An antibody Fv against aminoglycoside N(6')-acetyltransferase type 1

The surface covered by the binder ran from a helix and its flanking loops, across several strands, to a loop bearing two histidines and an aspartate. It belonged to aminoglycoside N(6')-acetyltransferase type 1 from Pseudomonadota, an enzyme that inactivates aminoglycoside antibiotics. All structures and binding effects described here were computed, and none was measured in the laboratory.

The target sequence was: MSVRTATESDLEAWVALRLLLWPDTSPDTHRAEAAAVLAAPEATAFLEKAEDGSMRAFAEAALRHDHVNGCETSPVAFLEGIFVRAEDRGRGHGARLLAAVRDWARGRGCAELASDAHLSNVGSRAFHAALGFDETEHVVFFRMPL

The starting Fv was: VH: QVQLVQSGAEVKKPGSSVKVSCKASGGTFRKLKISWVRQAPGQGLEWMGWIFVLSRHTNYAQKFQGRVIITADESSNTAYMELNSLKSEDTAVYYCAKVEPLKRKYGYSYYGGVIGIWGQGTMVTVSS VL: DIVLTQTPLSLPVSLGDQASISCRSSQSLEDRYGDNNLHWYLQKPGQSPKLLIYKASDRASGVPDRFSGSGSGTDFTLKISRVEAEDLGVYFCSQGRRYYPPTFGAGTKLELK

Residues were numbered sequentially along each chain, without an antibody numbering scheme. Binder residues are marked VH or VL, and all others belong to the target. Each round was built on, and compared with, the best design so far, termed the template.

The first round changed VH histidine 57 to phenylalanine, which was predicted to leave the binder sticking about as tightly as before. The histidine, in CDR-H2, had hydrogen-bonded to Glu42 and rested against His65. Phenylalanine could not form that bond but lay against both residues, so ring packing may have made up for the loss. The template was unchanged.

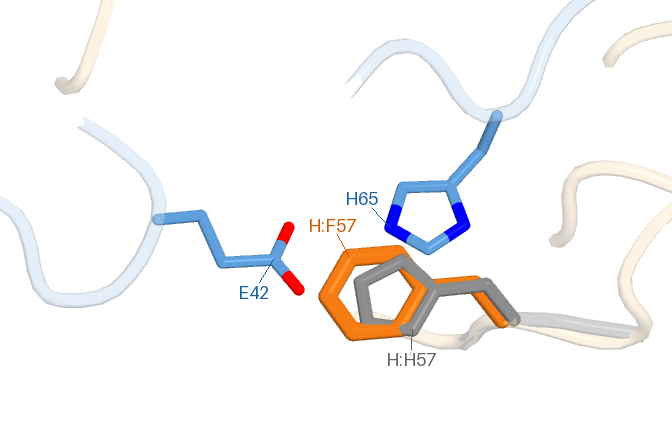
VH histidine 57 to phenylalanine beside Glu42 and His65, with the old side chain in gray, the new one in orange and target residues in blue. Only one of the repeated predictions is pictured each time, with dashes for its possible hydrogen bonds; only those that persist from model to model count as bonds in the text.

Under the next substitution, VH phenylalanine 52 to threonine, the modelled interaction was essentially unaffected. The smaller threonine met His65 and Asp66 just as the ring had, suggesting that this CDR-H2 position did not require an aromatic residue. Elsewhere, VL Tyr100 left Ala36 and VL Arg98 approached the like-charged Arg64. The substitution was not carried forward.

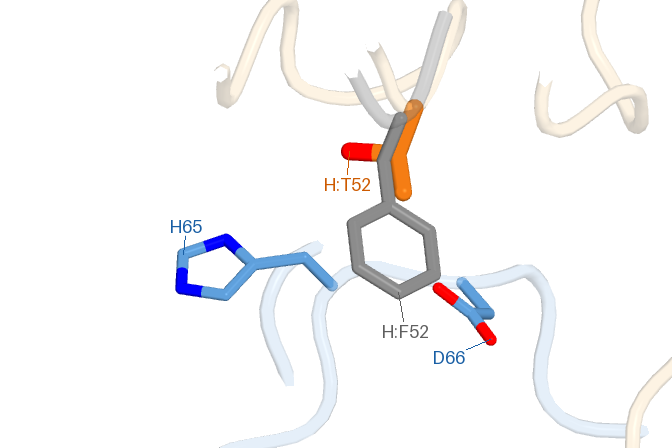
VH phenylalanine 52 to threonine, with His65 and Asp66.

In the variant combining VH lysine 31 to serine with VL tyrosine 99 to leucine, the predicted hold on the target was weaker. The CDR-H1 lysine had leaned on His67, whereas serine found no stable partner. In CDR-L3, the tyrosine had covered Ala36, Ala40 and Ala43; leucine kept the first two and touched Val37 but missed Ala43. VL Arg32 also lost a salt bridge to Glu60. Either shortened side chain could have been responsible, and both substitutions were discarded.

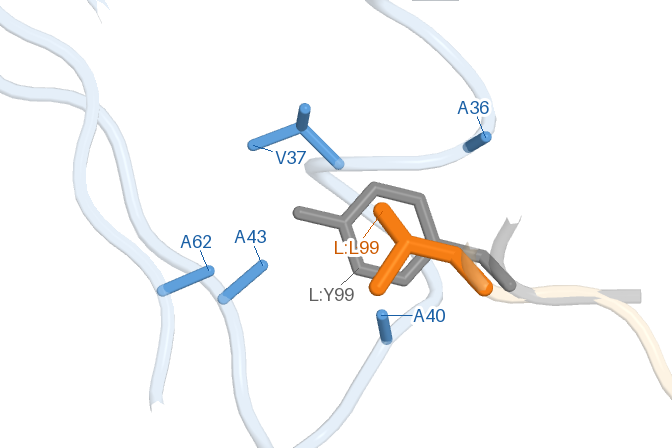
VL tyrosine 99 to leucine, with Ala36, Val37, Ala40, Ala43 and Ala62.

Changing VH tyrosine 108 to glycine was predicted to make the binder stick more tightly. The CDR-H3 tyrosine had packed against Phe141, while glycine only grazed Asp116, so the local contacts did not explain the gain. Further away, VH Tyr111 shifted its packing from Arg64 to Asp66, and VL Arg32 settled against Glu33 and exchanged its salt bridge with Glu60 for one with Glu80. Removing the ring may have let the loops seat more favourably. This design became the template.

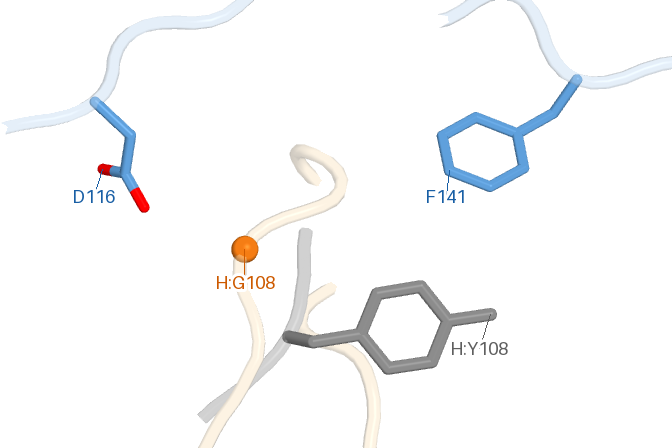
VH tyrosine 108 to glycine, with Asp116 and Phe141.

With VL arginine 98 changed to leucine, the computed interaction was disfavoured. The CDR-L3 arginine had formed a salt bridge with Glu80, and leucine, shorter and uncharged, made no lasting contact. The acidic strand residue apparently rewarded a long, positive partner, and the arginine was retained.

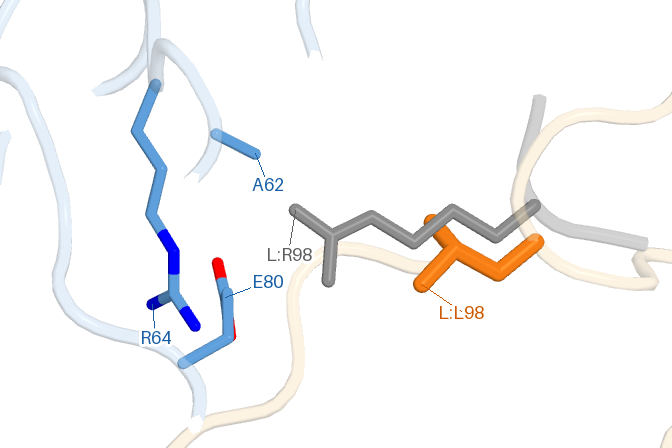
VL arginine 98 to leucine, with Ala62, Arg64 and Glu80.

In the VL tyrosine 99 to valine variant, the predicted hold was far weaker. The template's tyrosine spanned Ala36, Ala40, Ala43 and Ala62, whose small methyl groups offered a surface suited to a broad ring. Valine was probably too short to cover it, although the variant could not be placed reliably enough for its contacts to be read. It was set aside.

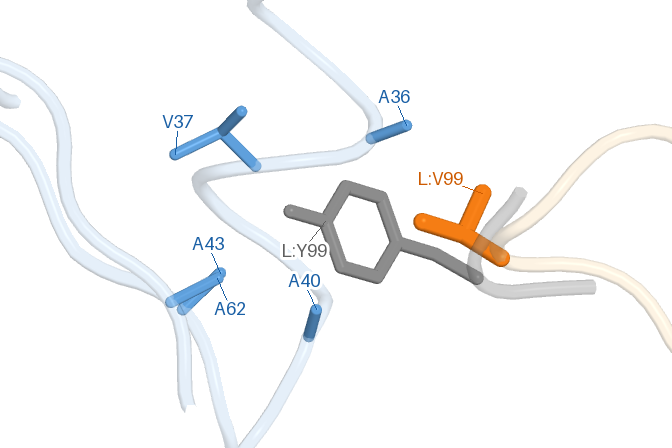
VL tyrosine 99 to valine, with Ala36, Val37, Ala40, Ala43 and Ala62.

Together, VH phenylalanine 52 to valine and VH tyrosine 111 to asparagine were predicted to make the binder stick far less tightly. Valine kept the contact with His65 but lost Asp66, and asparagine in CDR-H3 gave up the tyrosine's packing on Asp66 without replacing it. VH Leu54 and VH Ser55 also came away from His67 and His65, respectively. New polar contacts, including a salt bridge from VH Lys33 to Asp66, did not compensate. The earlier tolerance of threonine at VH 52 cast suspicion on the loss of the tyrosine, but neither substitution was tested alone, and neither was kept.

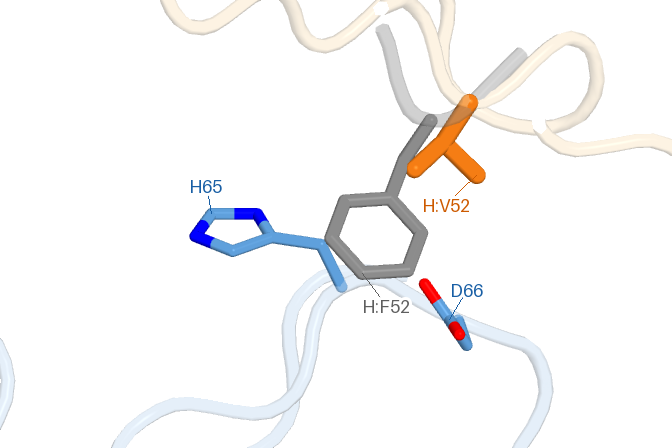
VH phenylalanine 52 to valine, with His65 and Asp66.

Under the pairing of VH serine 55 to threonine with VL tyrosine 99 to valine, the modelled interaction was strongly disfavoured. The serine had hydrogen-bonded to His65 and the tyrosine had covered the alanine patch, but the position of their replacements was too uncertain to interpret. Since the valine alone had produced a large predicted loss, little could be learned about the threonine. The template stood.

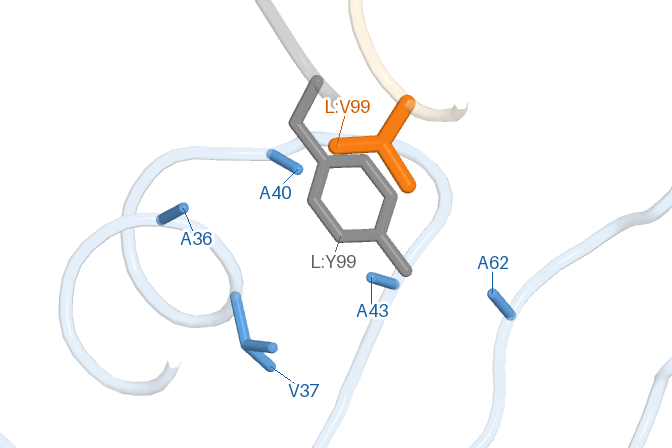
VL tyrosine 99 to valine, with Ala36, Val37, Ala40, Ala43 and Ala62.

In the VL arginine 32 to tyrosine variant, the computed hold was much weaker. The CDR-L1 arginine had packed against Trp22 and Glu33, bonded to Glu33 through the backbone, and formed salt bridges with Glu33 and Glu80, despite lying near Arg18. Tyrosine preserved the packing and hydrogen-bonded to Glu80, but the salt bridges and backbone bond disappeared, as did a hydrogen bond from VL Tyr33 to Trp22. Pairing with the glutamates seemed to matter more than relieving repulsion from Arg18, and the arginine stayed.

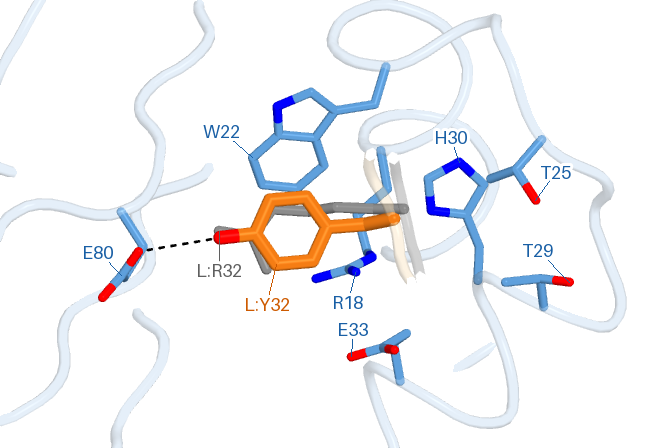
VL arginine 32 to tyrosine, with nearby residues including Arg18, Trp22, Glu33 and Glu80.

Combining VH leucine 54 to alanine with VL serine 28 to glutamine was expected to make the binder stick less tightly. The leucine had rested on His67 and Ser74, whereas alanine merely brushed His65. In CDR-L1, glutamine reached Ala32, where serine had only skimmed Thr29. Nearby, hydrogen bonds from VL Glu30 to Thr25 and from VL Tyr33 to Trp22 were lost, although VL Arg32 gained a backbone bond to Thr25. Reduced packing in VH and rearrangement in VL were both plausible causes, and the pair was dropped.

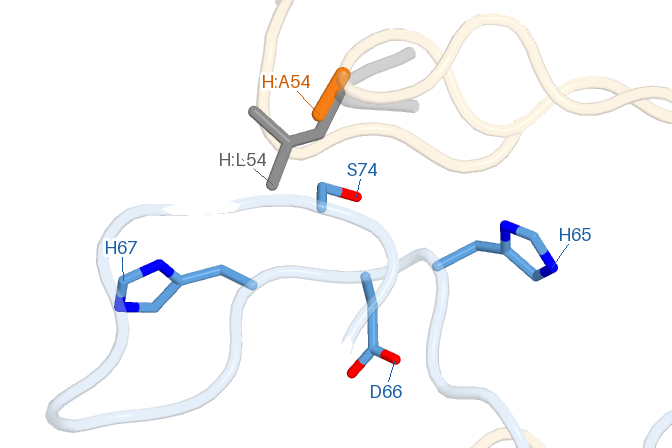
VH leucine 54 to alanine, with His65, Asp66, His67 and Ser74.

With VL tyrosine 99 changed to asparagine, the predicted interaction was heavily disfavoured. Asparagine made only glancing contact with Ala36 and Ala40 and no longer reached Ala43 or Ala62. A short polar amide was a poor match for methyl groups, and this result, like those with leucine and valine, was consistent with a need for a large ring. The tyrosine was retained.

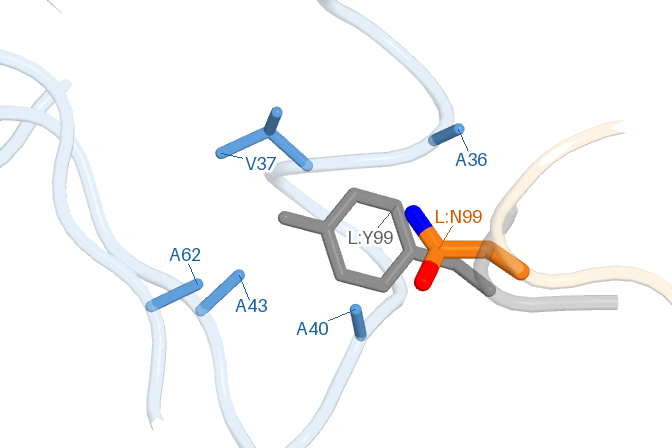
VL tyrosine 99 to asparagine, with Ala36, Val37, Ala40, Ala43 and Ala62.

In the variant joining VH serine 55 to aspartate with VH histidine 57 to phenylalanine, the modelled hold was stronger. Serine had engaged only His65, whereas aspartate hydrogen-bonded to both His65 and Ser74 and packed against these and Pro75. Phenylalanine again traded the bond to Glu42 for packing. VH Lys33 gained a bond to the His65 backbone, VH Trp50 packed on His65 and VH Ser109 bonded to Arg64, while VH Leu54 left His67. The carboxylate, able to accept several hydrogen bonds, was the likelier contributor, since phenylalanine had been neutral on the earlier template. Aspartate was never tested alone, however. Both substitutions entered the template.

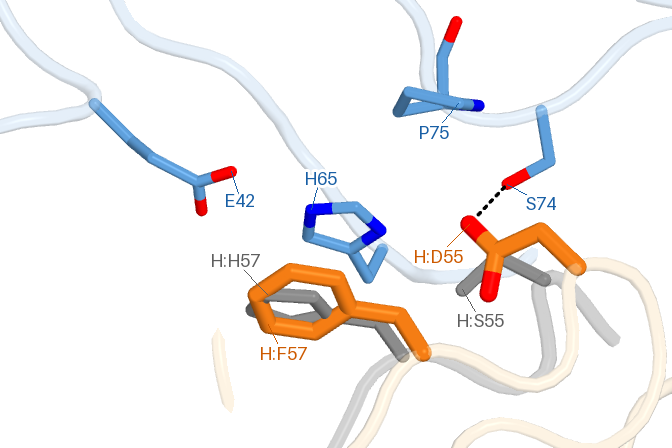
VH serine 55 to aspartate and VH histidine 57 to phenylalanine, with Glu42, His65, Ser74 and Pro75.

VH glycine 107 to serine, made alongside VL arginine 32 to tyrosine, was predicted to make the binder stick less tightly. The glycine had scarcely touched Val139 and Phe141. Serine packed on Asp116, which VH Ser109 also engaged, but VH Tyr106 left His118 and VH Tyr111 lost its contacts with His65. The VL tyrosine again gave up the salt bridges to Glu33 and Glu80. The decline was smaller than with that substitution alone, but the template had since changed, so the serine could not be credited. Neither was adopted.

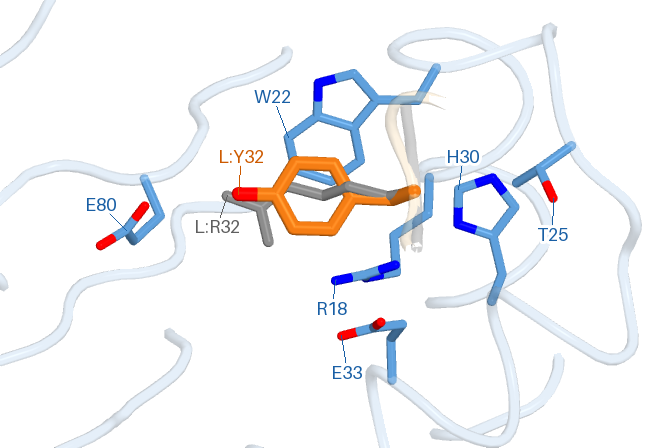
VL arginine 32 to tyrosine, with nearby residues including Arg18, Trp22, Glu33 and Glu80.

Under VH glycine 107 to histidine together with VH glycine 108 to arginine, the computed interaction was disfavoured. Both glycines had made only marginal contact around Val139. Histidine merely grazed Asp116 and His118, and arginine formed backbone hydrogen bonds with Arg64 and Asp116 but no salt bridge. Despite some gains elsewhere, VH Lys33 and VH Trp50 lost His65, and VH Asp55 lost Pro75. Added bulk or reduced flexibility in CDR-H3 may have shifted the neighbouring loops, and the template was kept.

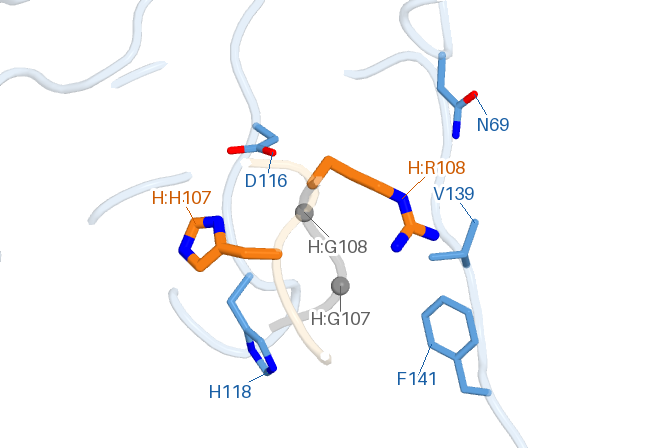
VH glycine 107 to histidine and VH glycine 108 to arginine, with Asn69, Asp116, His118, Val139 and Phe141.

The best design therefore carried three VH substitutions: serine 55 to aspartate, histidine 57 to phenylalanine and tyrosine 108 to glycine. It was predicted to bind far better than the starting Fv, with a confidently modelled interface.

Its sequence was: VH: QVQLVQSGAEVKKPGSSVKVSCKASGGTFRKLKISWVRQAPGQGLEWMGWIFVLDRFTNYAQKFQGRVIITADESSNTAYMELNSLKSEDTAVYYCAKVEPLKRKYGGSYYGGVIGIWGQGTMVTVSS VL: DIVLTQTPLSLPVSLGDQASISCRSSQSLEDRYGDNNLHWYLQKPGQSPKLLIYKASDRASGVPDRFSGSGSGTDFTLKISRVEAEDLGVYFCSQGRRYYPPTFGAGTKLELK

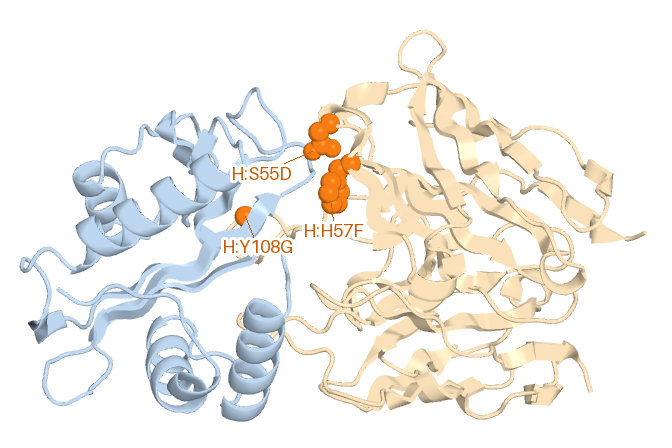
The whole final complex, with the target in pale blue, the binder in pale orange and side chains differing from the start as orange spheres.

Overall, the predictions favoured a binder that engaged three regions of the target. Glu33 and Glu80 called for long, positive side chains, supplied by VL Arg32 and VL Arg98. The patch around Ala36, Ala40 and Ala43 was best covered by the broad ring of VL Tyr99. The loop around His65, Asp66 and Ser74 suited a mixture of packing and hydrogen bonding, with aspartate at VH 55, leucine at VH 54 and tyrosine at VH 111, although that evidence came from paired substitutions. VH 52 accepted phenylalanine or threonine, and VH 57 histidine or phenylalanine. Near Asp116 and Phe141, the predictions favoured glycine at VH 108 and gave no reason to enlarge VH 107. They argued against neutralising either VL arginine, shrinking VL Tyr99, or adding bulk at this part of CDR-H3.